Student: The target is an AlpA family transcriptional regulator from Tamilnaduibacter salinus.

Target sequence: MLKETNTSPHDQTETFLRRHEVEKLTGLGRSTIYLWMRQGHFPRPFKIGPRAVAWKRSSIQAWMDQRGGAA

Starting nanobody, numbered sequentially: EVQLVESGGGLVQPGGSLRLSCAASGRTSSTSAYGWFRQAPGKGRELVASIDVSSGDTYYPDSVEGRFTISRDNAKRMVYLQMNSLRAEDTAVYYCAAIEALSSTVLRFYWGQGTQVTVSS

Computed backbone of the complex, before any changes:
């Protein structure tokens, strides 16, 4: 079961999203995502391999929530 | 659905070695990779080793390559991290991760609770 908030110590699961899924959820294009990352306006991904990155779903959700309302 | 328990952390002198263990239980048949990550105080969690379940391919970032080795014992459902030539900057909480590919673009990570490694003279 995936949780929308921080997990308890024994329920340590997280969903990570590759770039295409992040584009789908946020409506942002690839170049906008990378530009805003460089500017500090978008969450940075985890490196998960030599040429592979992924974002925490919770970080993407928090970013979207912040734009939809005051944090 | 996957539970991970790390062990083997502790205090070690610079230049020393430690071997971390990670016991995996639950439904591990869908796990596509295992990894070790670390998190120093005030820093983000970073990958230090990974191993692909099907190919056995390993990956290490430059900061630990040549010093750290990830391995698996499939029969015992164990994942190990051998850490040699330890340095003060290796001090961190180390987390085992099991990675399940739900799709080509969505990954589920299962994390252990972490084990502290402290490198100090």

All structures and binding outcomes here are computed, with no measured affinities behind them.

What does the mutant Y59E/S104R/F109Y/Y110M do?

Tutor: It is a far poorer predicted binder, with no reliable placement on the target. Originally, Y59 in CDR2 rests against target G49 and P50. In CDR3, S104 grazes target R18, F109 lies against target F16, and Y110 against target T13. No single edit can be blamed, and the starting design stays.

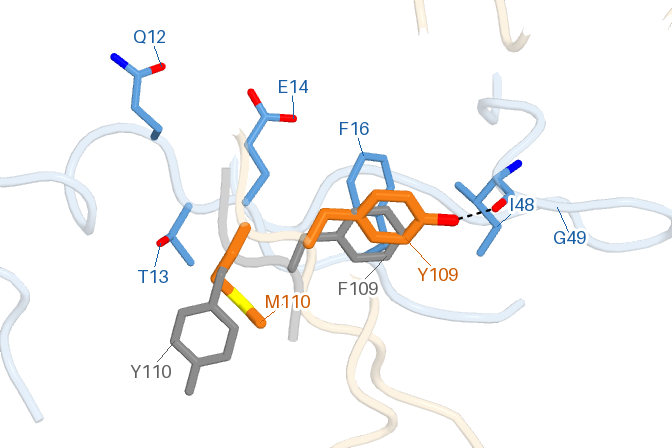
F109Y and Y110M near target T13, E14 and F16, with old side chains gray, new ones orange and target residues blue. In every panel, a dashed line is a polar contact in that particular model; the discussion ignores those that don't recur across predictions.

Student: How about T105G/F109L?

Tutor: This is a better predicted binder and becomes the best design so far. In CDR3, G105 keeps threonine's backbone hydrogen bond to target R18, but loses its packing there and its bond to target E21. L109 still touches target F16. Binder S104 gains a hydrogen bond to target H20, perhaps through added loop flexibility, while framework F37 leaves target F46.

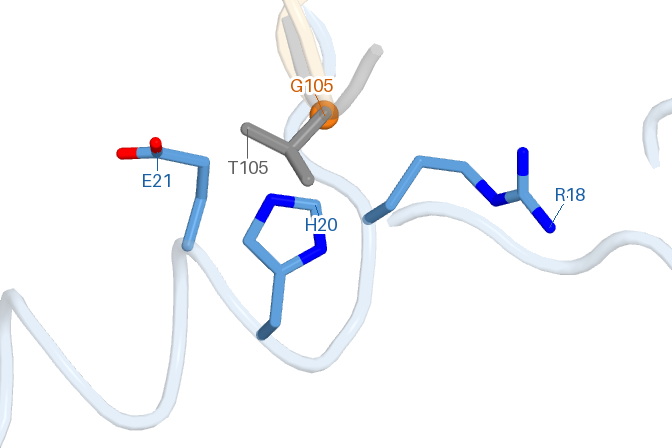
T105G beside target R18, H20 and E21.

Student: Building on that, what about S50G/V106M/L107G/L109F?

Tutor: Predicted binding is much poorer, and the model cannot settle on a complex. Previously, S50 in CDR2 only brushed target I48, while in CDR3, V106 nestled against target L17 and E21, and L107 paired backbones with target F16. Glycine could loosen that pairing, though the edit isn't isolated.

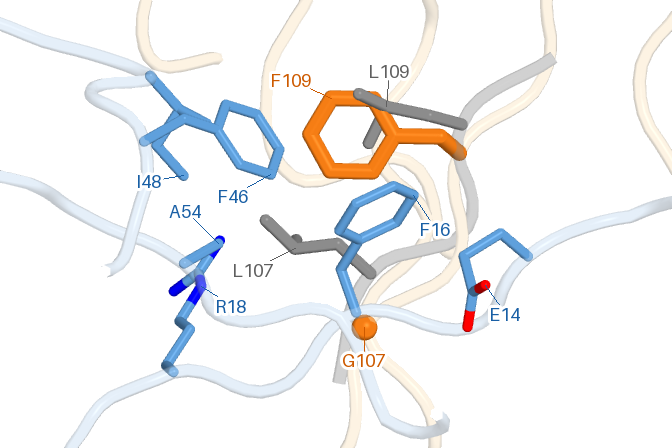
L109F and L107G near target E14, F16 and I48.

Student: And G105L/L107G?

Tutor: That is predicted to destabilize the complex severely, leaving no dependable structure. Both positions previously bonded to the target's backbone, at R18 and F16. Such bonds need no particular side chain, but leucine 107 may help hold the loop extended.

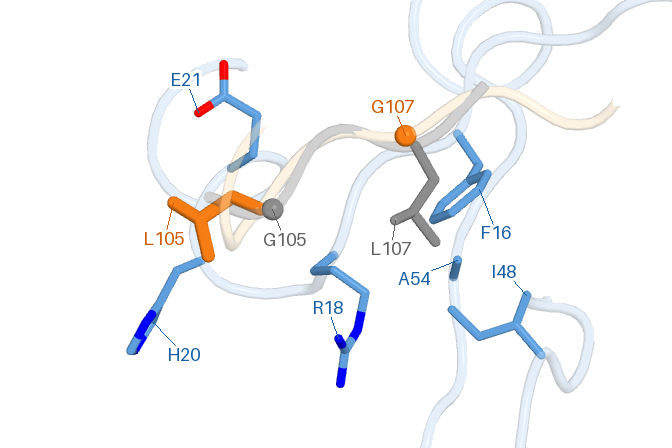
G105L and L107G near target F16, R18 and H20.

Student: What happens with Y59F/L109M?

Tutor: It is a poorer predicted binder. M109 preserves leucine's contacts. F59 still lies against target K47, G49 and P50, but lacks the hydroxyl for the hydrogen bond that Y59 makes to K47 in the best design so far. That loss is a plausible cause.

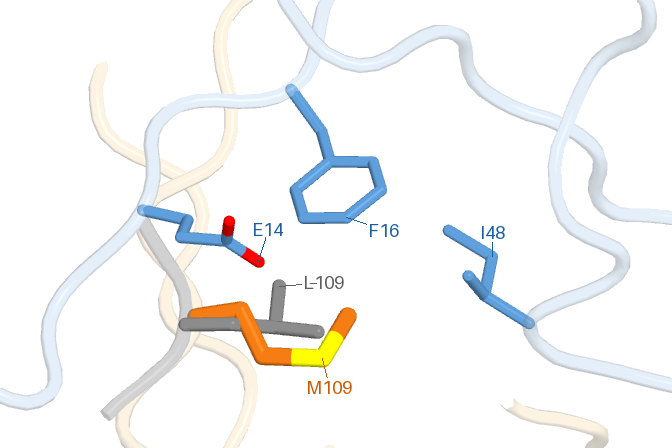
L109M beside target E14, F16 and I48.

Student: What about Y59K/G105A?

Tutor: The pair is predicted to destabilize the complex. Of tyrosine's partners, K59 retains only target P50, suggesting a flexible chain cannot replace the broad ring. A105 keeps the backbone bond to target R18. Binder S104 loses its bond to target H20, although binder F37 regains target F46.

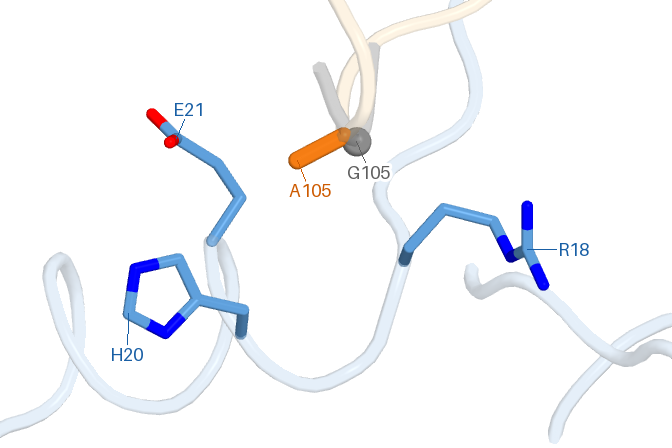
G105A beside target R18, H20 and E21.

Student: How does S50D/Y59H/G105D/L107K fare?

Tutor: It is a much poorer predicted binder, without a trustworthy bound structure. It replaces the well-connected Y59 and puts charges at two positions that paired with the target's backbone. Aspartate 105 might repel target E21, but that is conjecture.

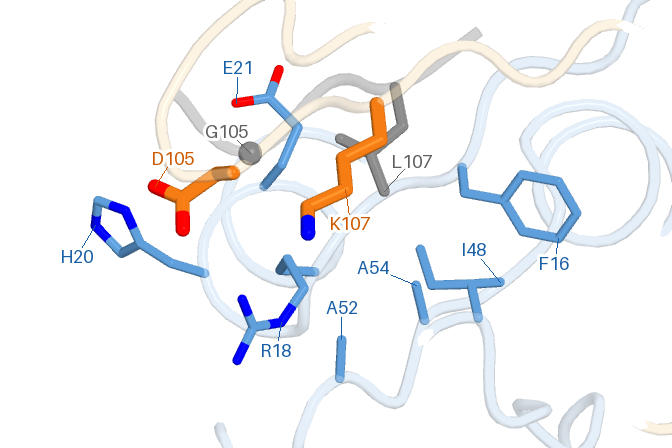
G105D and L107K near target F16, R18 and E21.

Student: And A101P/L109F?

Tutor: These edits are predicted to stabilize the complex, and both carry forward. F109 keeps leucine's backbone bond to target E14 and contact with target F16, and its larger ring also reaches target I48. Framework W111 gains contact with target F46. Neither alanine nor proline at 101 steadily touches the target, though proline might stiffen CDR3.

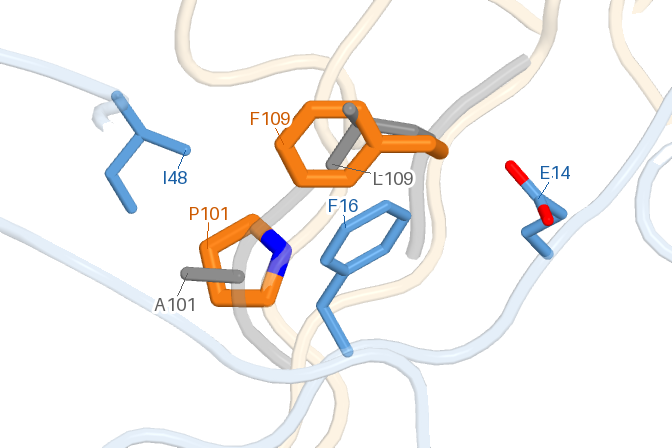
L109F and A101P, with target E14, F16 and I48.

Student: What does Y59M/G105Y/V106M/F109Y give?

Tutor: A far poorer predicted binder, with no convincing placement. G105 had been using its backbone to bond with target R18 and H20, where tyrosine adds considerable bulk. Y109 would bring a polar hydroxyl toward the greasy target pair F16 and I48. Either could hurt, as could the methionines.

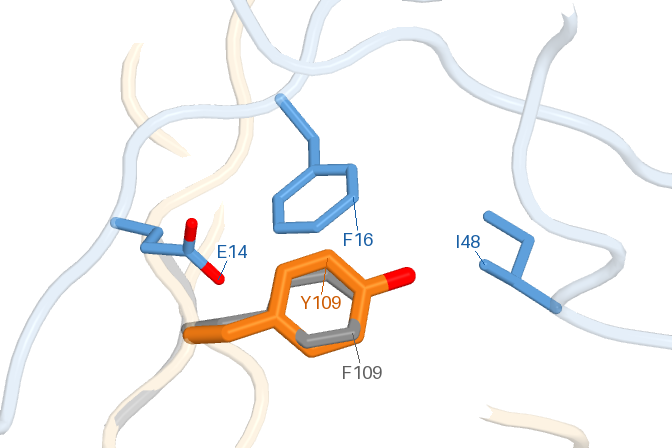
F109Y laid onto the earlier design's pose, near target E14, F16 and I48.

Student: What about Y59E/V106R?

Tutor: The complex is predicted to be strongly destabilized. R106 keeps valine's contacts and forms a salt bridge with target E21, but also approaches target R57, whose like charge may offset the gain. E59 loses the hydrogen bond to target K47, and binder S104 loses its bond to target H20.

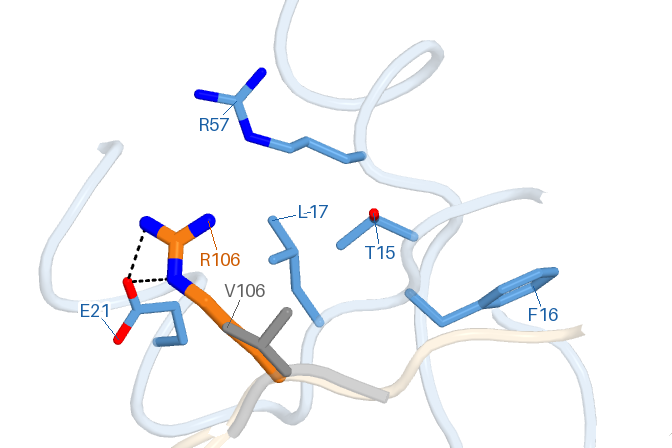
V106R near target L17, E21 and R57.

Student: And Y59W/G105A/R108T/F109S?

Tutor: Predicted binding is far poorer, and the nanobody's position is uncertain. R108 in CDR3 had only skimmed target E14, whereas F109 covered target F16 and I48. Small, polar serine would probably leave that patch exposed, although the other edits may contribute.

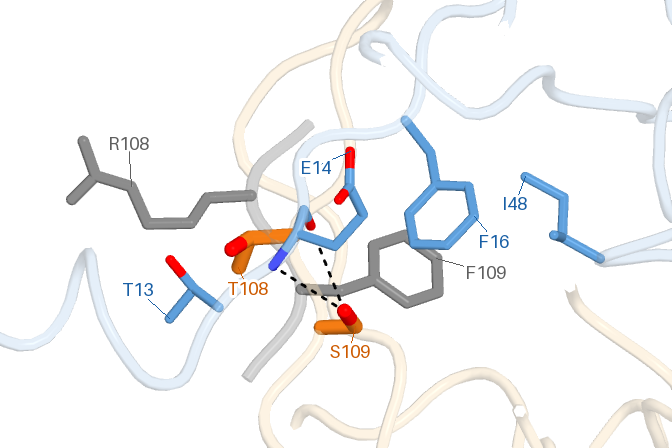
F109S and R108T near target E14, F16 and I48.

Student: How about S104R/G105A/V106I/F109L?

Tutor: This mutant is a poorer predicted binder. Both hydrogen bonds to target H20, from S104 and the G105 backbone, disappear, and L109 falls short of target I48. I106 matches valine's contacts. New packing of A105 on target E21 and Y59 on target K47 apparently doesn't compensate.

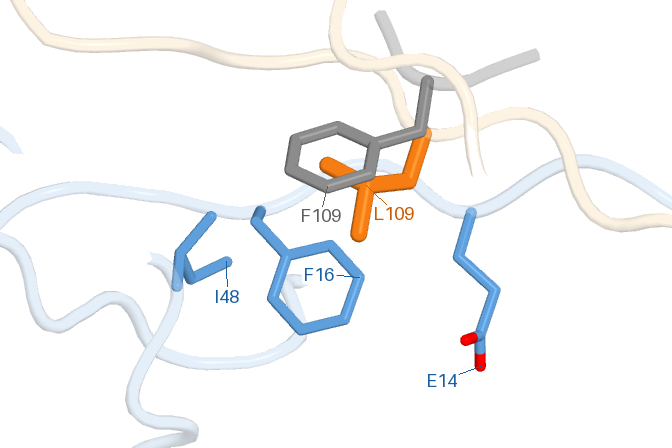
F109L beside target E14, F16 and I48.

Student: What does S30G/A33S/G105Q/V106I do?

Tutor: It is a better predicted binder, making it the best design so far. Q105 keeps the backbone bond to target R18, adds packing against target R18 and H20, and hydrogen-bonds to the backbone of target H20 and E21. Its long, neutral side chain seems suited to the start of this helix.

I106 retains valine's partners, and the CDR1 positions 30 and 33 make no lasting contact before or after. Y59 gains packing on target K47, while S104 loses target H20 and W111 loses target F46. Glutamine is the likeliest contributor, but isn't tested alone.

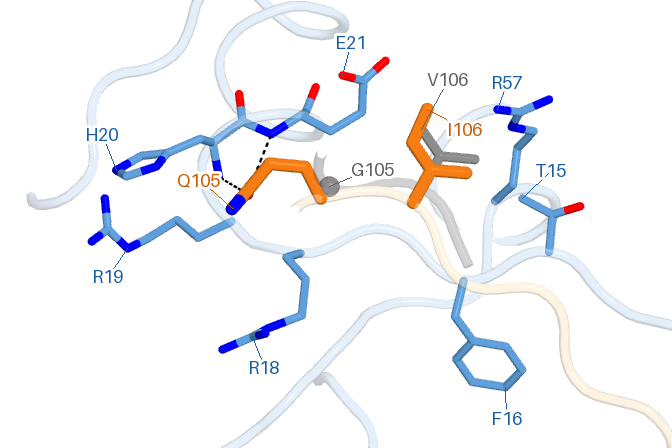
G105Q and V106I near target R18, H20 and E21.

Student: And S104A/Q105M/R108Y/F109Y?

Tutor: It is predicted to destabilize the complex greatly, and no credible arrangement emerges. S104 and R108 had only glancing contacts. Methionine lacks the amide that Q105 offers the target's helix, and tyrosine again puts a hydroxyl at 109, so either is a suspect.

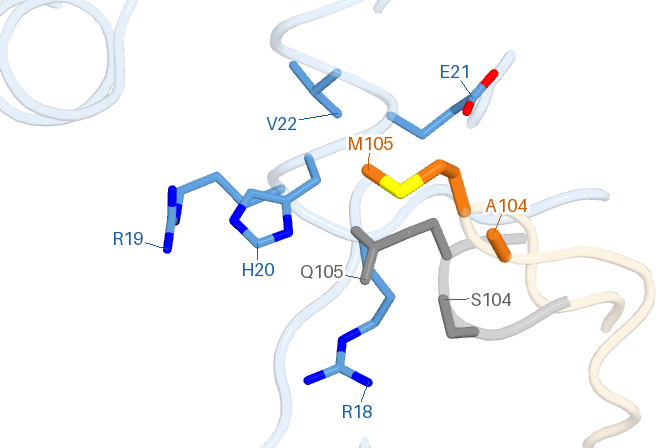
Q105M and S104A laid onto the earlier design's pose, near target R18, H20 and E21.

Student: What about I106P/F109L?

Tutor: That is a much poorer predicted binder. P106 trades target L17 and E21 for T15, and neighboring Q105 loses its backbone bond to target R18, suggesting proline distorts the loop. L109 loses target I48, and Y59 loses target G49 and its bond to K47. Binder L102 picks up target R18, I48 and A52, apparently not enough.

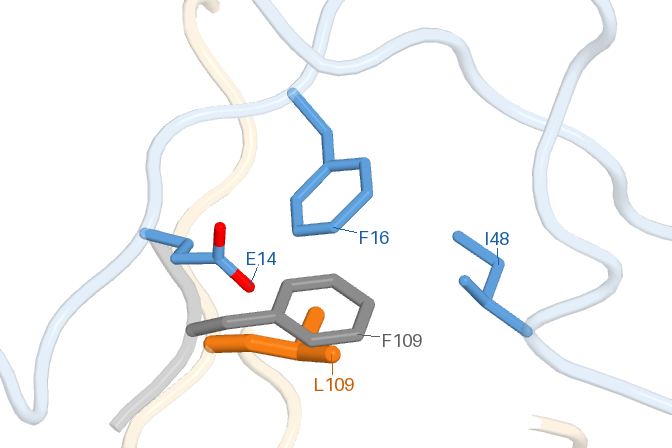
F109L with target E14, F16 and I48.

Student: How does Y59R/F109Y fare?

Tutor: Predicted binding is far poorer, with no reliable complex. Arginine would place a positive charge near target K47, Y59's hydrogen-bond partner. Every mutant with Y109 has lost its placement, hinting that the patch at target F16 and I48 disfavors a hydroxyl, though other edits always accompany it.

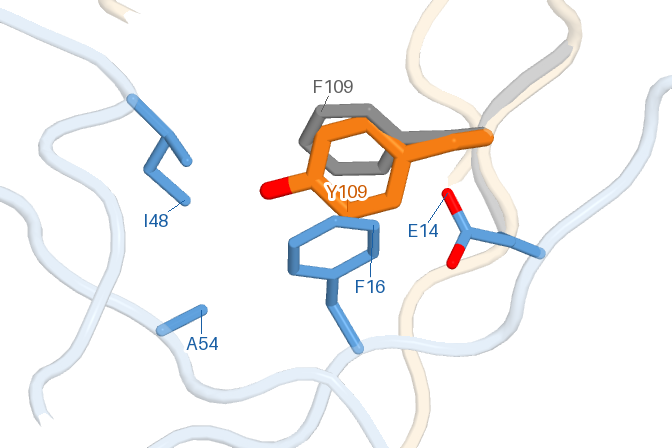
F109Y laid onto the earlier design's pose, near target F16, I48 and A54.

Student: And S50G/S104T?

Tutor: Predicted binding is essentially unchanged, so neither edit is kept. G50 loses serine's faint contact with target G49, and T104 grazes target R18 just as serine did. Both positions seem peripheral in this design.

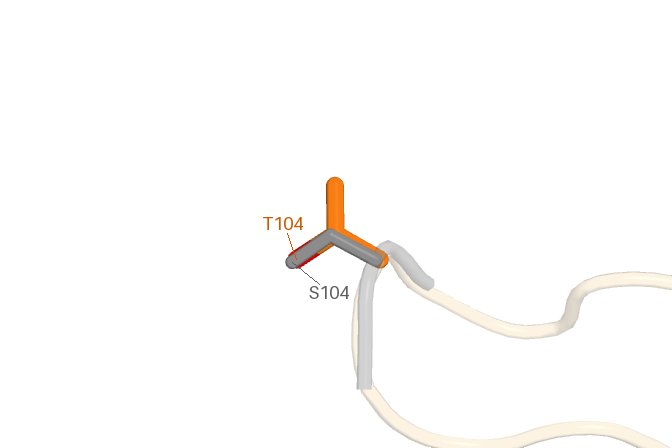
S104T, with no target residue close enough to be drawn.

Student: Which design is best overall, and what does this target want?

Tutor: The best carries S30G/A33S/A101P/T105Q/V106I relative to the start. It is a far better predicted binder, with a confidently modelled interface.

Final sequence: EVQLVESGGGLVQPGGSLRLSCAASGRTSGTSSYGWFRQAPGKGRELVASIDVSSGDTYYPDSVEGRFTISRDNAKRMVYLQMNSLRAEDTAVYYCAAIEPLSSQILRFYWGQGTQVTVSS

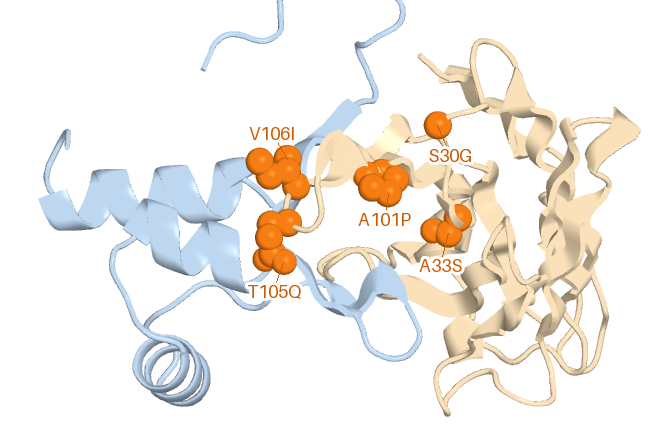
The whole final complex, with the target pale blue, the binder pale orange and side chains that differ from the start as orange spheres.

The predictions favor an extended binder segment whose residues 105, 107, 109 and 111 pair backbones with target R18, F16, E14 and Q12. Along it, they favor glutamine at 105 to bond with the target's helix, isoleucine or valine at 106 against target L17 and E21, leucine at 107, and phenylalanine at 109 over target F16 and I48. Binder Y110 and W111 add packing on target residues 12 to 14 and F16.

Alongside, they favor tyrosine at 59, with its ring against target K47, G49 and P50 and a hydrogen bond to K47. Framework R45 and L47 cover target F46 to I48.

They disfavor replacing Y59 or L107, proline or arginine at 106, and tyrosine or serine at 109. Since every mutant combines edits, these preferences for individual positions remain inferences.